# Shaping a nanobody against integration host factor subunit beta

The target, bacterial integration host factor subunit beta: MNKSELIKALAEETNIPFDDASLVVNTFIDAMKKSLIAGERIEIRGFGSFKIKEYGGYAGRNPKTGESVSVIPKRLPFFRAGKELKEFINQ

The starting binder, a nanobody of 119 residues: QVKLQESGGGLVQPGESLTLSCAVSVRIDSIGLLGWYRQAPGKQREMVASILFNGRTLYLDSVKGRFTVSRDNTKNTVKLQMNSLKPEDTAIYYCNAFRLTSAGPSFYWGQGTQVTVSS

Predicted starting complex, target first:
């Protein structure tokens, strides 16, 4: 089920216009994105947490050529499994 | 049967304050979004203030600094403190609860409460 199918199903189930359902779902998704970008942890009880980690750039030198090397910083989502999930997986 | 009941609307003068309250008959401590939306005559409904399940708040730009959304999980209520009200804030204000549970996603809308700011 994709986002559009979810919005349609919710609008039909609750007998409301699609635009009103879309507004709420998009607001929720936007809030989730903004929370992650701000470095806030998103915890799902009994499962784990998400946050954004920044992997740093650096300047260095190629040991064979002597040329400078630069690695551009990256931001990647990071998931940390909770204790319950870890225990479930390792049984 | 889920019920959302808004209260606190009314007629006020510019610069005055109102507090809207939404009583929610379901737990509001699950994954989801709680918030306030408004619809002025002839306009589309818009998000005014929302609070994510982790506590993060979002605000419409034109109400930032004037409105504050909050929740009380023990009383199952969501409040909107509206300060420095302007005529352009006149609208029907709706409470919404969007929840993700093991039973799936669900929406709940209130019936709305009128806020009128006269000039």
């Amino acid at each position: 089920m994709n986002k559009s199918e979810l919005i349609k199903a919710l609008a039909e189930e609750t007998n409301i216009p699609f635009d009103d359902a879309s507004l709420v779902v998009n607001t929720f998704i936007d809030a989730m994105k903004k929370s992650l970008i701000a470095g806030e942890r998103i915890e799902i009880r009994g499962f784990g947490s998400f946050k954004i980690k920044e992997y740093g750039g650096y300047a260095g030198r190629n040991p064979k050529t002597g040329e400078s090397v630069s690695v551009i910083p990256k931001r990647l989502p990071f998931f940390r499994a909770g204790k319950e999930l870890k225990e479930f997986i390792n049984q | 049967q889920v019920k959302l009941q808004e209260s606190g609307g009314g007629l006020v003068q510019p610069g005055e304050s109102l507090t809207l309250s939404c009583a929610v008959s379901v737990r509001i401590d699950s994954i989801g979004l709680l918030g306030w939306y408004r619809q002025a005559p002839g306009k589309q409904r818009e998000m005014v203030a929302s609070i994510l399940f982790n506590g993060r708040t979002l605000y419409l730009d034109s109400v930032k600094g004037r409105f504050t959304v909050s929740r009380d999980n023990t009383k199952n209520t969501v409040k909107l403190q509206m300060n420095s009200l302007k005529p352009e804030d006149t609208a029907i204000y709706y409470c919404n609860a969007f929840r993700l549970t093991s039973a799936g996603p669900s929406f709940y809308w209130g019936q709305g409460t009128q806020v009128t700011v006269s000039s």

The site was largely helical. Target residues L10, I16, A21, L23 and V24 offered a hydrophobic surface that continued through F28, A31 and M32 to the strand residues I42 and I44. Polar groups came from target D20, K34, S35 and E40.

In the starting design, the binder's CDR3 loop covered target L10 through F28, CDR1 met target T27, F28 and I44, and CDR2 reached from target F28 to I42. The framework also took part, with binder R45 forming a salt bridge to target D20. Numbering runs sequentially along each chain and follows no antibody scheme.

All structures and binding effects here were computed, and none was measured. Each candidate was made by editing the current lead, the best binder up to that point, and was judged against it.

## The helix face around target F28

Carrying L33S and F98L, the first candidate was predicted to bind less well than the starting design. Binder L33 had rested against target T27 and F28, and binder F98 against target V24 and F28. The candidate could not be placed reliably, so its new contacts were unknown. Shrinking both side chains, and making one polar, probably left this hydrophobic face poorly covered. Neither edit was kept.

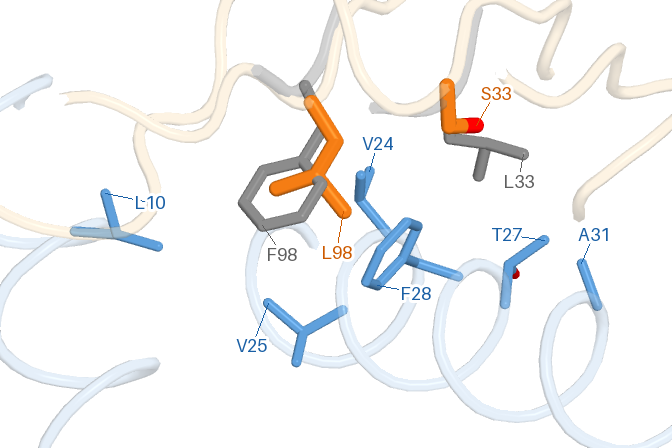
L33S and F98L are overlaid on the earlier pose near target V24, T27 and F28, with old side chains gray, new ones orange and target residues blue. Only one of the repeated predictions is pictured each time, with dashes for its possible hydrogen bonds; the text follows the consensus of the predictions, so the two can differ.

## CDR2 between helix and strand

With F53S and L58H in the binder, affinity was expected to fall below that of the current lead. Binder F53 had lain against target M32 and I42, and binder L58 against target A31. Both edits replaced hydrophobic groups with more polar ones. No dependable pose emerged to explain the result, and the pair was dropped.

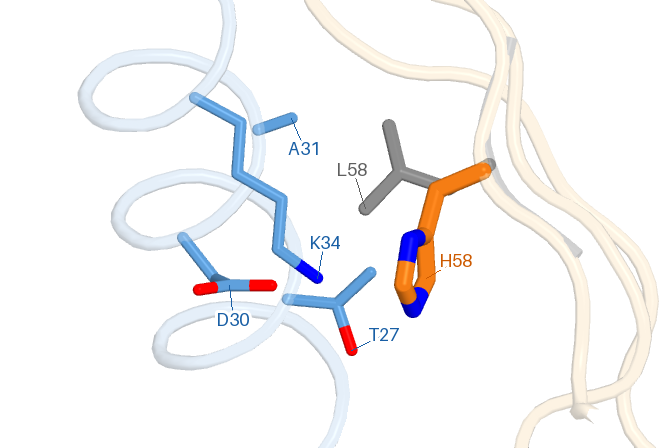
L58H is overlaid on the earlier pose beside target T27, D30, A31 and K34.

For F53S alone, the computed comparison with the current lead came out far better. Serine gave up the ring's contacts with target M32 and I42 and hydrogen-bonded to the backbone of target E43. Binder D29 gained packing and a backbone-to-backbone hydrogen bond with target R45, while binder L52 reached target I42. Removing the bulky ring plausibly let the loops settle against the strand. F53S was carried forward, and its success pointed to L58H as the liability in the previous pair.

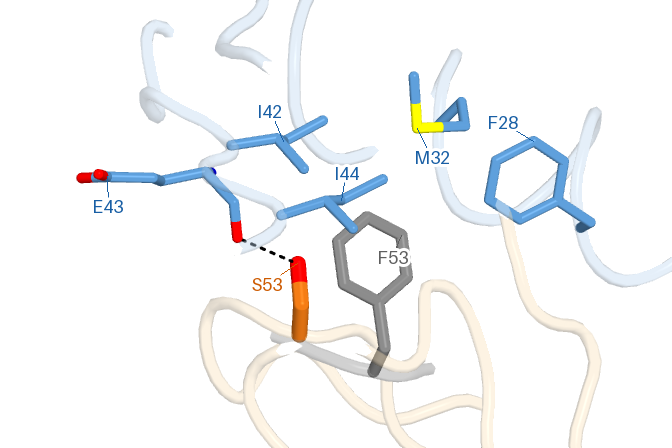
F53S is shown with target M32, I42, E43 and I44.

## CDR2 and its neighbouring loops

Against the target, the form with L52F and S102A was modelled as performing on a par with the current lead. Binder F52 kept the leucine's partners, target F28, A31, M32 and I42, and added S35. Binder A102 stayed on target L85 and F88, reached E84, and made a backbone hydrogen bond with target G46. However, binder D29 let go of target R45, and binder N54 of target I42. Gains and losses may have cancelled, and the pair was not adopted.

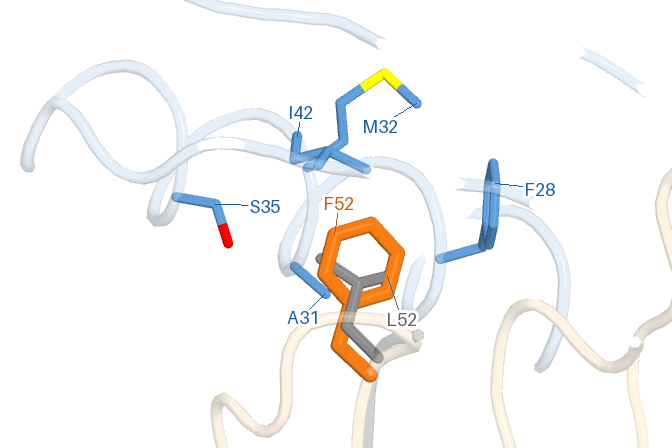
L52F is shown among target F28, A31, M32, S35 and I42.

The S53G and T101P candidate looked, in prediction, like a far worse binder than the current lead. Binder S53 had bonded to the backbone of target E43, while binder T101 had only grazed target F47. No trustworthy pose was found. Glycine loosens a backbone and proline restricts it, so either could have upset a loop's shape. Both were discarded.

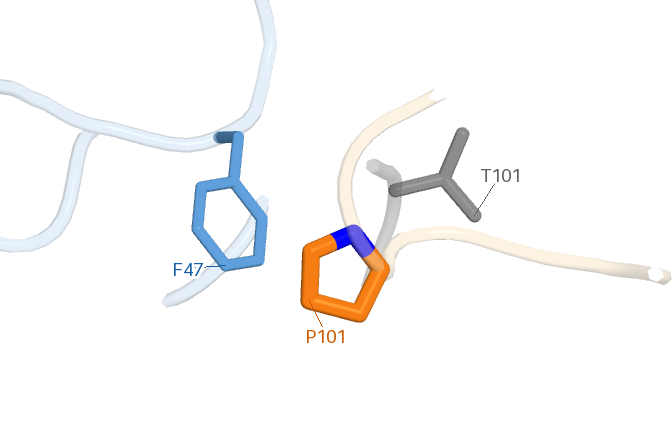
T101P is overlaid on the earlier pose next to target F47.

With I31M and L52F, the predicted interaction was weakened relative to the current lead. Binder position 31 had no stable target contact before or after, and F52 touched the same residues as the leucine had. Hydrogen bonds to target S35 and G46 appeared elsewhere, but the backbone bond to target R45 vanished, as did packing of binder N54 on target I42 and binder L58 on target D30. The new side chains may have nudged the loops, although their own contacts did not explain the decline. The current lead stood.

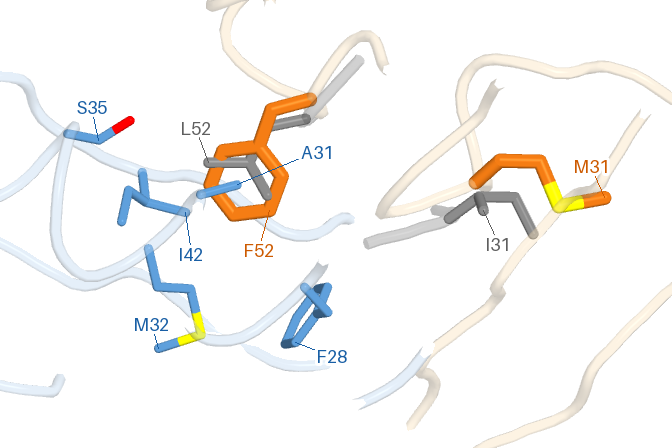
L52F and I31M are shown with target F28, A31, M32 and I42.

Carrying R56Y and N96I, the binder was impaired in predicted binding compared with the current lead. Tyrosine preserved packing against target K34 and S35 but, being uncharged, lost the salt bridge to target E40. Binder N96 had touched target V24, whereas isoleucine found no steady partner despite being more hydrophobic. Binder L52 also lost target I42. Either edit could have been responsible, and neither was retained.

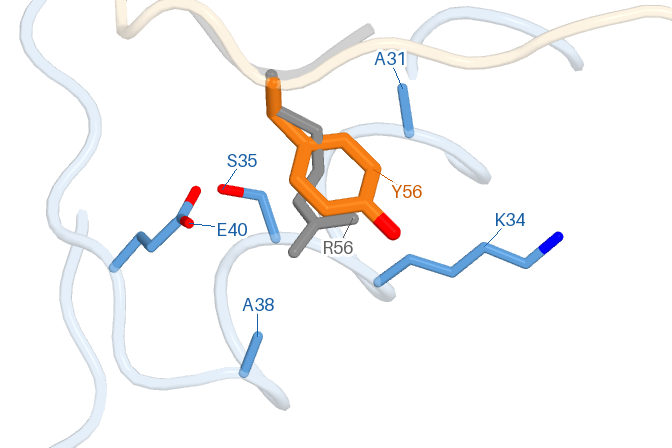
R56Y is shown beside target K34, S35 and E40.

## The patch at target A21 and the charged rim

When the binder carried G32A and F107L, its computed affinity rose above that of the current lead. Binder G32 had scarcely reached target F28 and I44, and alanine's added methyl group let it pack against both. At binder position 107, leucine kept target L10 and A21 and exchanged I16 for V24. Binder D29 lost its backbone bond to target R45, but a closer hydrophobic fit may have outweighed that. Both edits were carried forward, with their separate shares unknown.

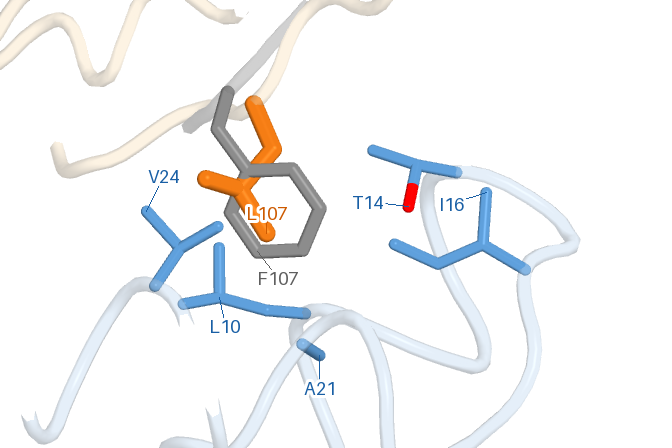
F107L is shown with target L10, I16, A21 and V24.

For R27G with L107E, the prediction came out far worse than for the current lead, and the binder had no reliable placement. Binder R27 had sat near the like-charged target R45, so removing it might have eased repulsion. Glutamate, however, brought a charge to a position that had faced hydrophobic target L10, A21 and V24, with acidic D20 nearby. Burying that charge seemed the likelier problem, though glycine could also have loosened CDR1. Both edits were dropped.

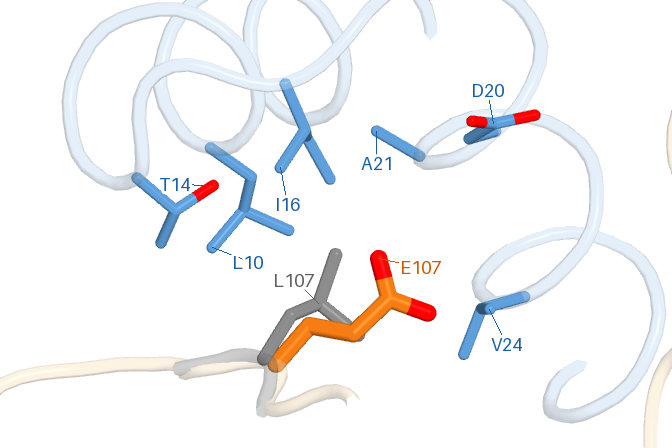
L107E is overlaid on the earlier pose near target L10, D20, A21 and V24.

Against the target, the R56Y and S102T form was predicted to perform about as well as the current lead. Binder Y56 again held target K34 and S35 without the salt bridge to E40. Binder T102 kept target L85 and F88 and added E84. This result cast suspicion on N96I in the earlier tyrosine candidate, unless threonine was offsetting a cost here. The current lead was unchanged.

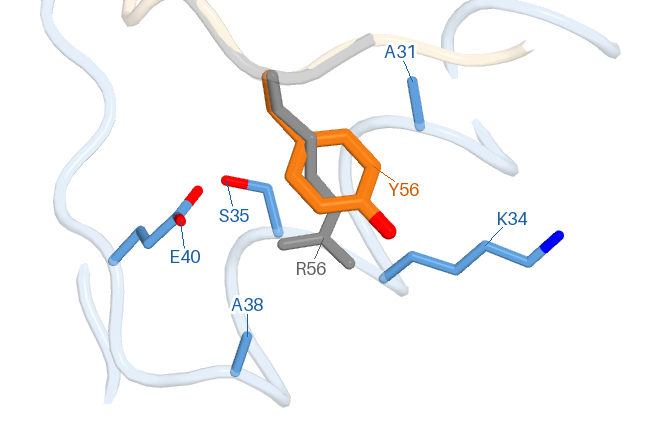
R56Y is shown with target A31, K34, S35, A38 and E40.

The R56G and L107Y candidate looked like a worse binder than the current lead in the model. Glycine surrendered the arginine's contacts with target K34, S35 and E40. Binder Y107 kept the leucine's partners, added target I16 and D20, and hydrogen-bonded to the backbone of target A21, while binder W109 lost target I16. The tyrosine's added contacts apparently could not repay the loss at the rim, or carried a cost of their own. Neither edit was kept.

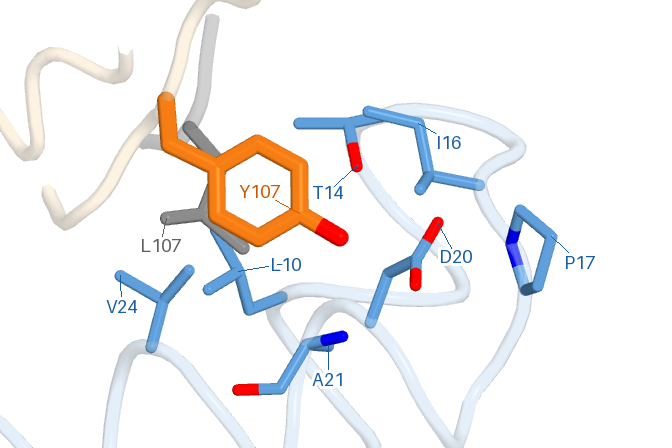
L107Y is shown among target L10, I16, D20, A21 and V24.

## The flanks at target A31 and F88

With L58M and S102A, the modelled interaction was reinforced relative to the current lead. Methionine, flexible and still hydrophobic, met the same target D30, A31 and K34 as leucine had. Binder A102 remained against target L85 and F88 and gained a backbone-to-backbone hydrogen bond with target G46. That bond was the visible change, but it had also appeared alongside L52F without a net gain, so the credit stayed with the pair. Both edits were carried forward.

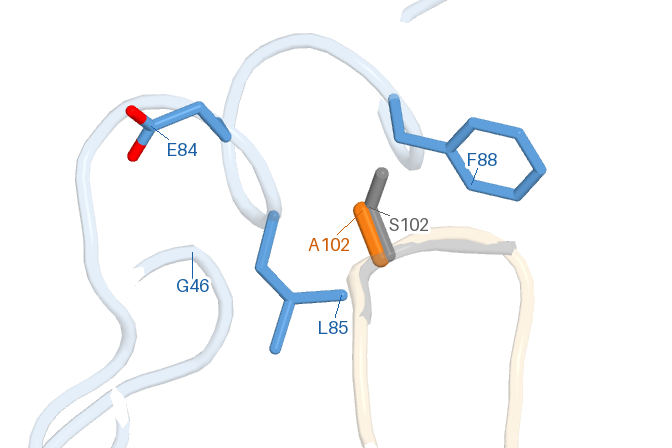
S102A is shown with target G46, E84, L85 and F88.

Carrying S30T and S53A, the binder was essentially unchanged from the current lead in predicted binding. Binder position 30 only brushed target R45 in either form. Binder A53 lost the hydrogen bond to target E43 and lightly touched E43 and I44. This suggested that F53S had helped more by removing bulk than by adding a hydroxyl. The edits were not adopted.

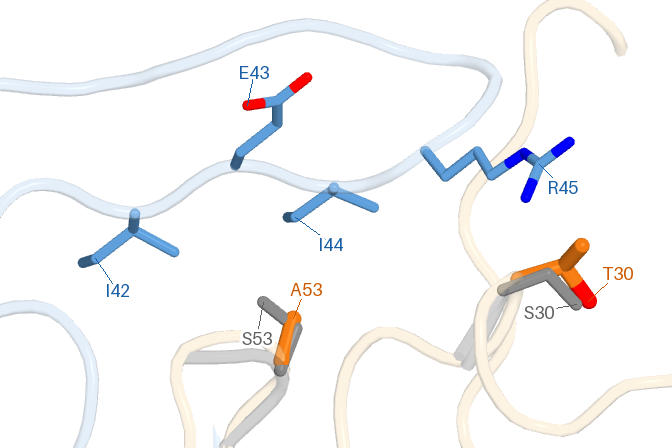
S53A and S30T are shown along target I42, E43, I44 and R45.

With L52A and M58F in place, affinity was expected to fall relative to the current lead. Binder L52 had spanned target F28, A31, M32 and I42, and alanine held none of them steadily. Binder F58 kept target A31 and K34 but lost D30. A gap in the hydrophobic centre was the likelier cause, although the edits were not tested apart. Both were set aside.

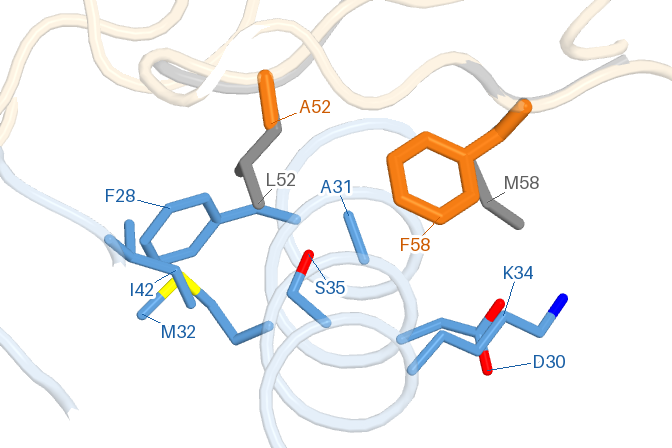
M58F and L52A are shown with target F28, D30, A31, M32, K34 and I42.

## The strands and loops from target R41 to F47

For L100I with T101Q, the computed result was better than for the current lead. Binder I100 retained target I44 and F47 and added F28, while binder position 101 still only skimmed target G46 and F47. Binder A103 gained contact with target F88, and binder A102 lost its backbone bond to target G46. Isoleucine's different branching may have suited the space between helix and strands, though glutamine could have contributed. Both edits were carried forward.

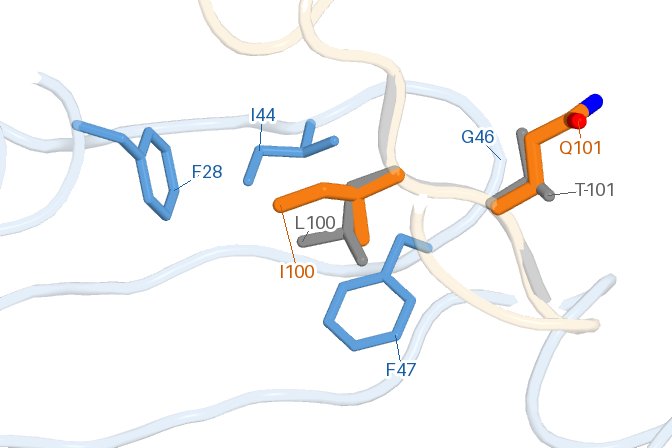
L100I and T101Q are shown beside target F28, I44, G46 and F47.

Against the target, the N54T form was predicted to perform worse than the current lead. Binder N54 had hydrogen-bonded to target S35 and the backbone of target R41 while touching I42. Threonine lay against target I42 and E43 but made neither bond, and binder L52 lost target M32 and I42. The longer asparagine amide probably tied helix to loop and helped position its neighbours, so N54 was retained.

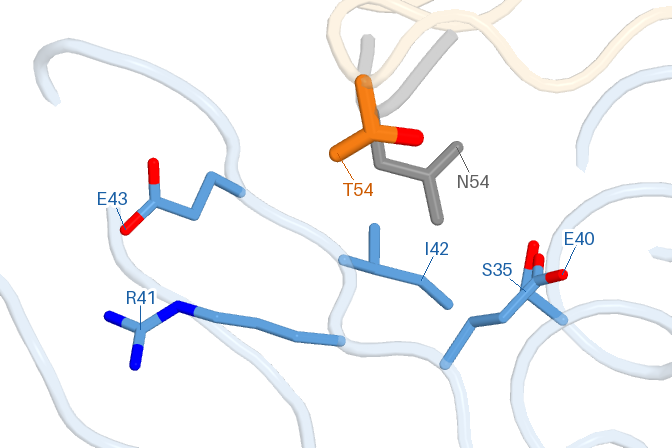
N54T is shown with target S35, R41, I42 and E43.

## The whole interface

The best design combined G32A, F53S, L58M, L100I, T101Q, S102A and F107L. It was predicted to bind far better than the start, with a confidently modelled interface.

Its sequence: QVKLQESGGGLVQPGESLTLSCAVSVRIDSIALLGWYRQAPGKQREMVASILSNGRTMYLDSVKGRFTVSRDNTKNTVKLQMNSLKPEDTAIYYCNAFRIQAAGPSLYWGQGTQVTVSS

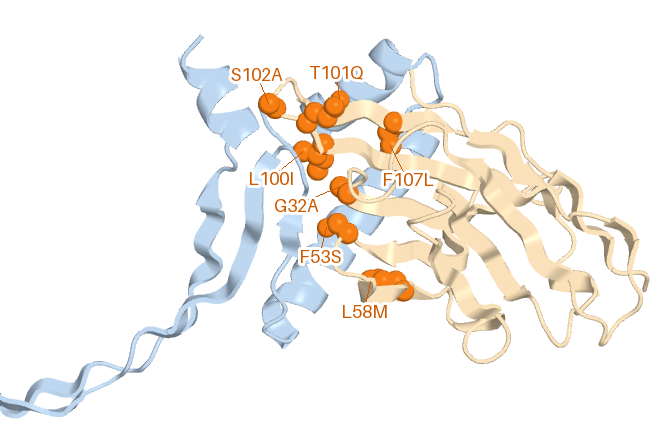
The final complex is shown with the target pale blue, the binder pale orange and the side chains that differ from the start as orange spheres.

The predictions favored closely fitted hydrophobic cover around target F28, supplied by binder A32, L33, L52, F98 and I100. Binder L107 extended it over target L10, A21 and V24, supported by binder Y37, P105 and W109. On the flanks, binder M58 suited target A31 and K34, and the small binder A102 and A103 lay against target F88.

At the rim, they favored a small side chain at binder position 53, either serine or alanine, and a hydrogen-bonding asparagine at 54. Binder R45 and R56 paired with target D20 and E40 respectively, although tyrosine at 56 was tolerated in one pairing.

The clearest things to avoid in the binder were phenylalanine at 53, threonine at 54 and histidine at 58. Paired edits argued less firmly against charge at 107, isoleucine at 96, trimming positions 33, 52 or 98, and introducing glycine or proline into the loops. Overall, the predictions favored modest adjustments of shape over added aromatic bulk.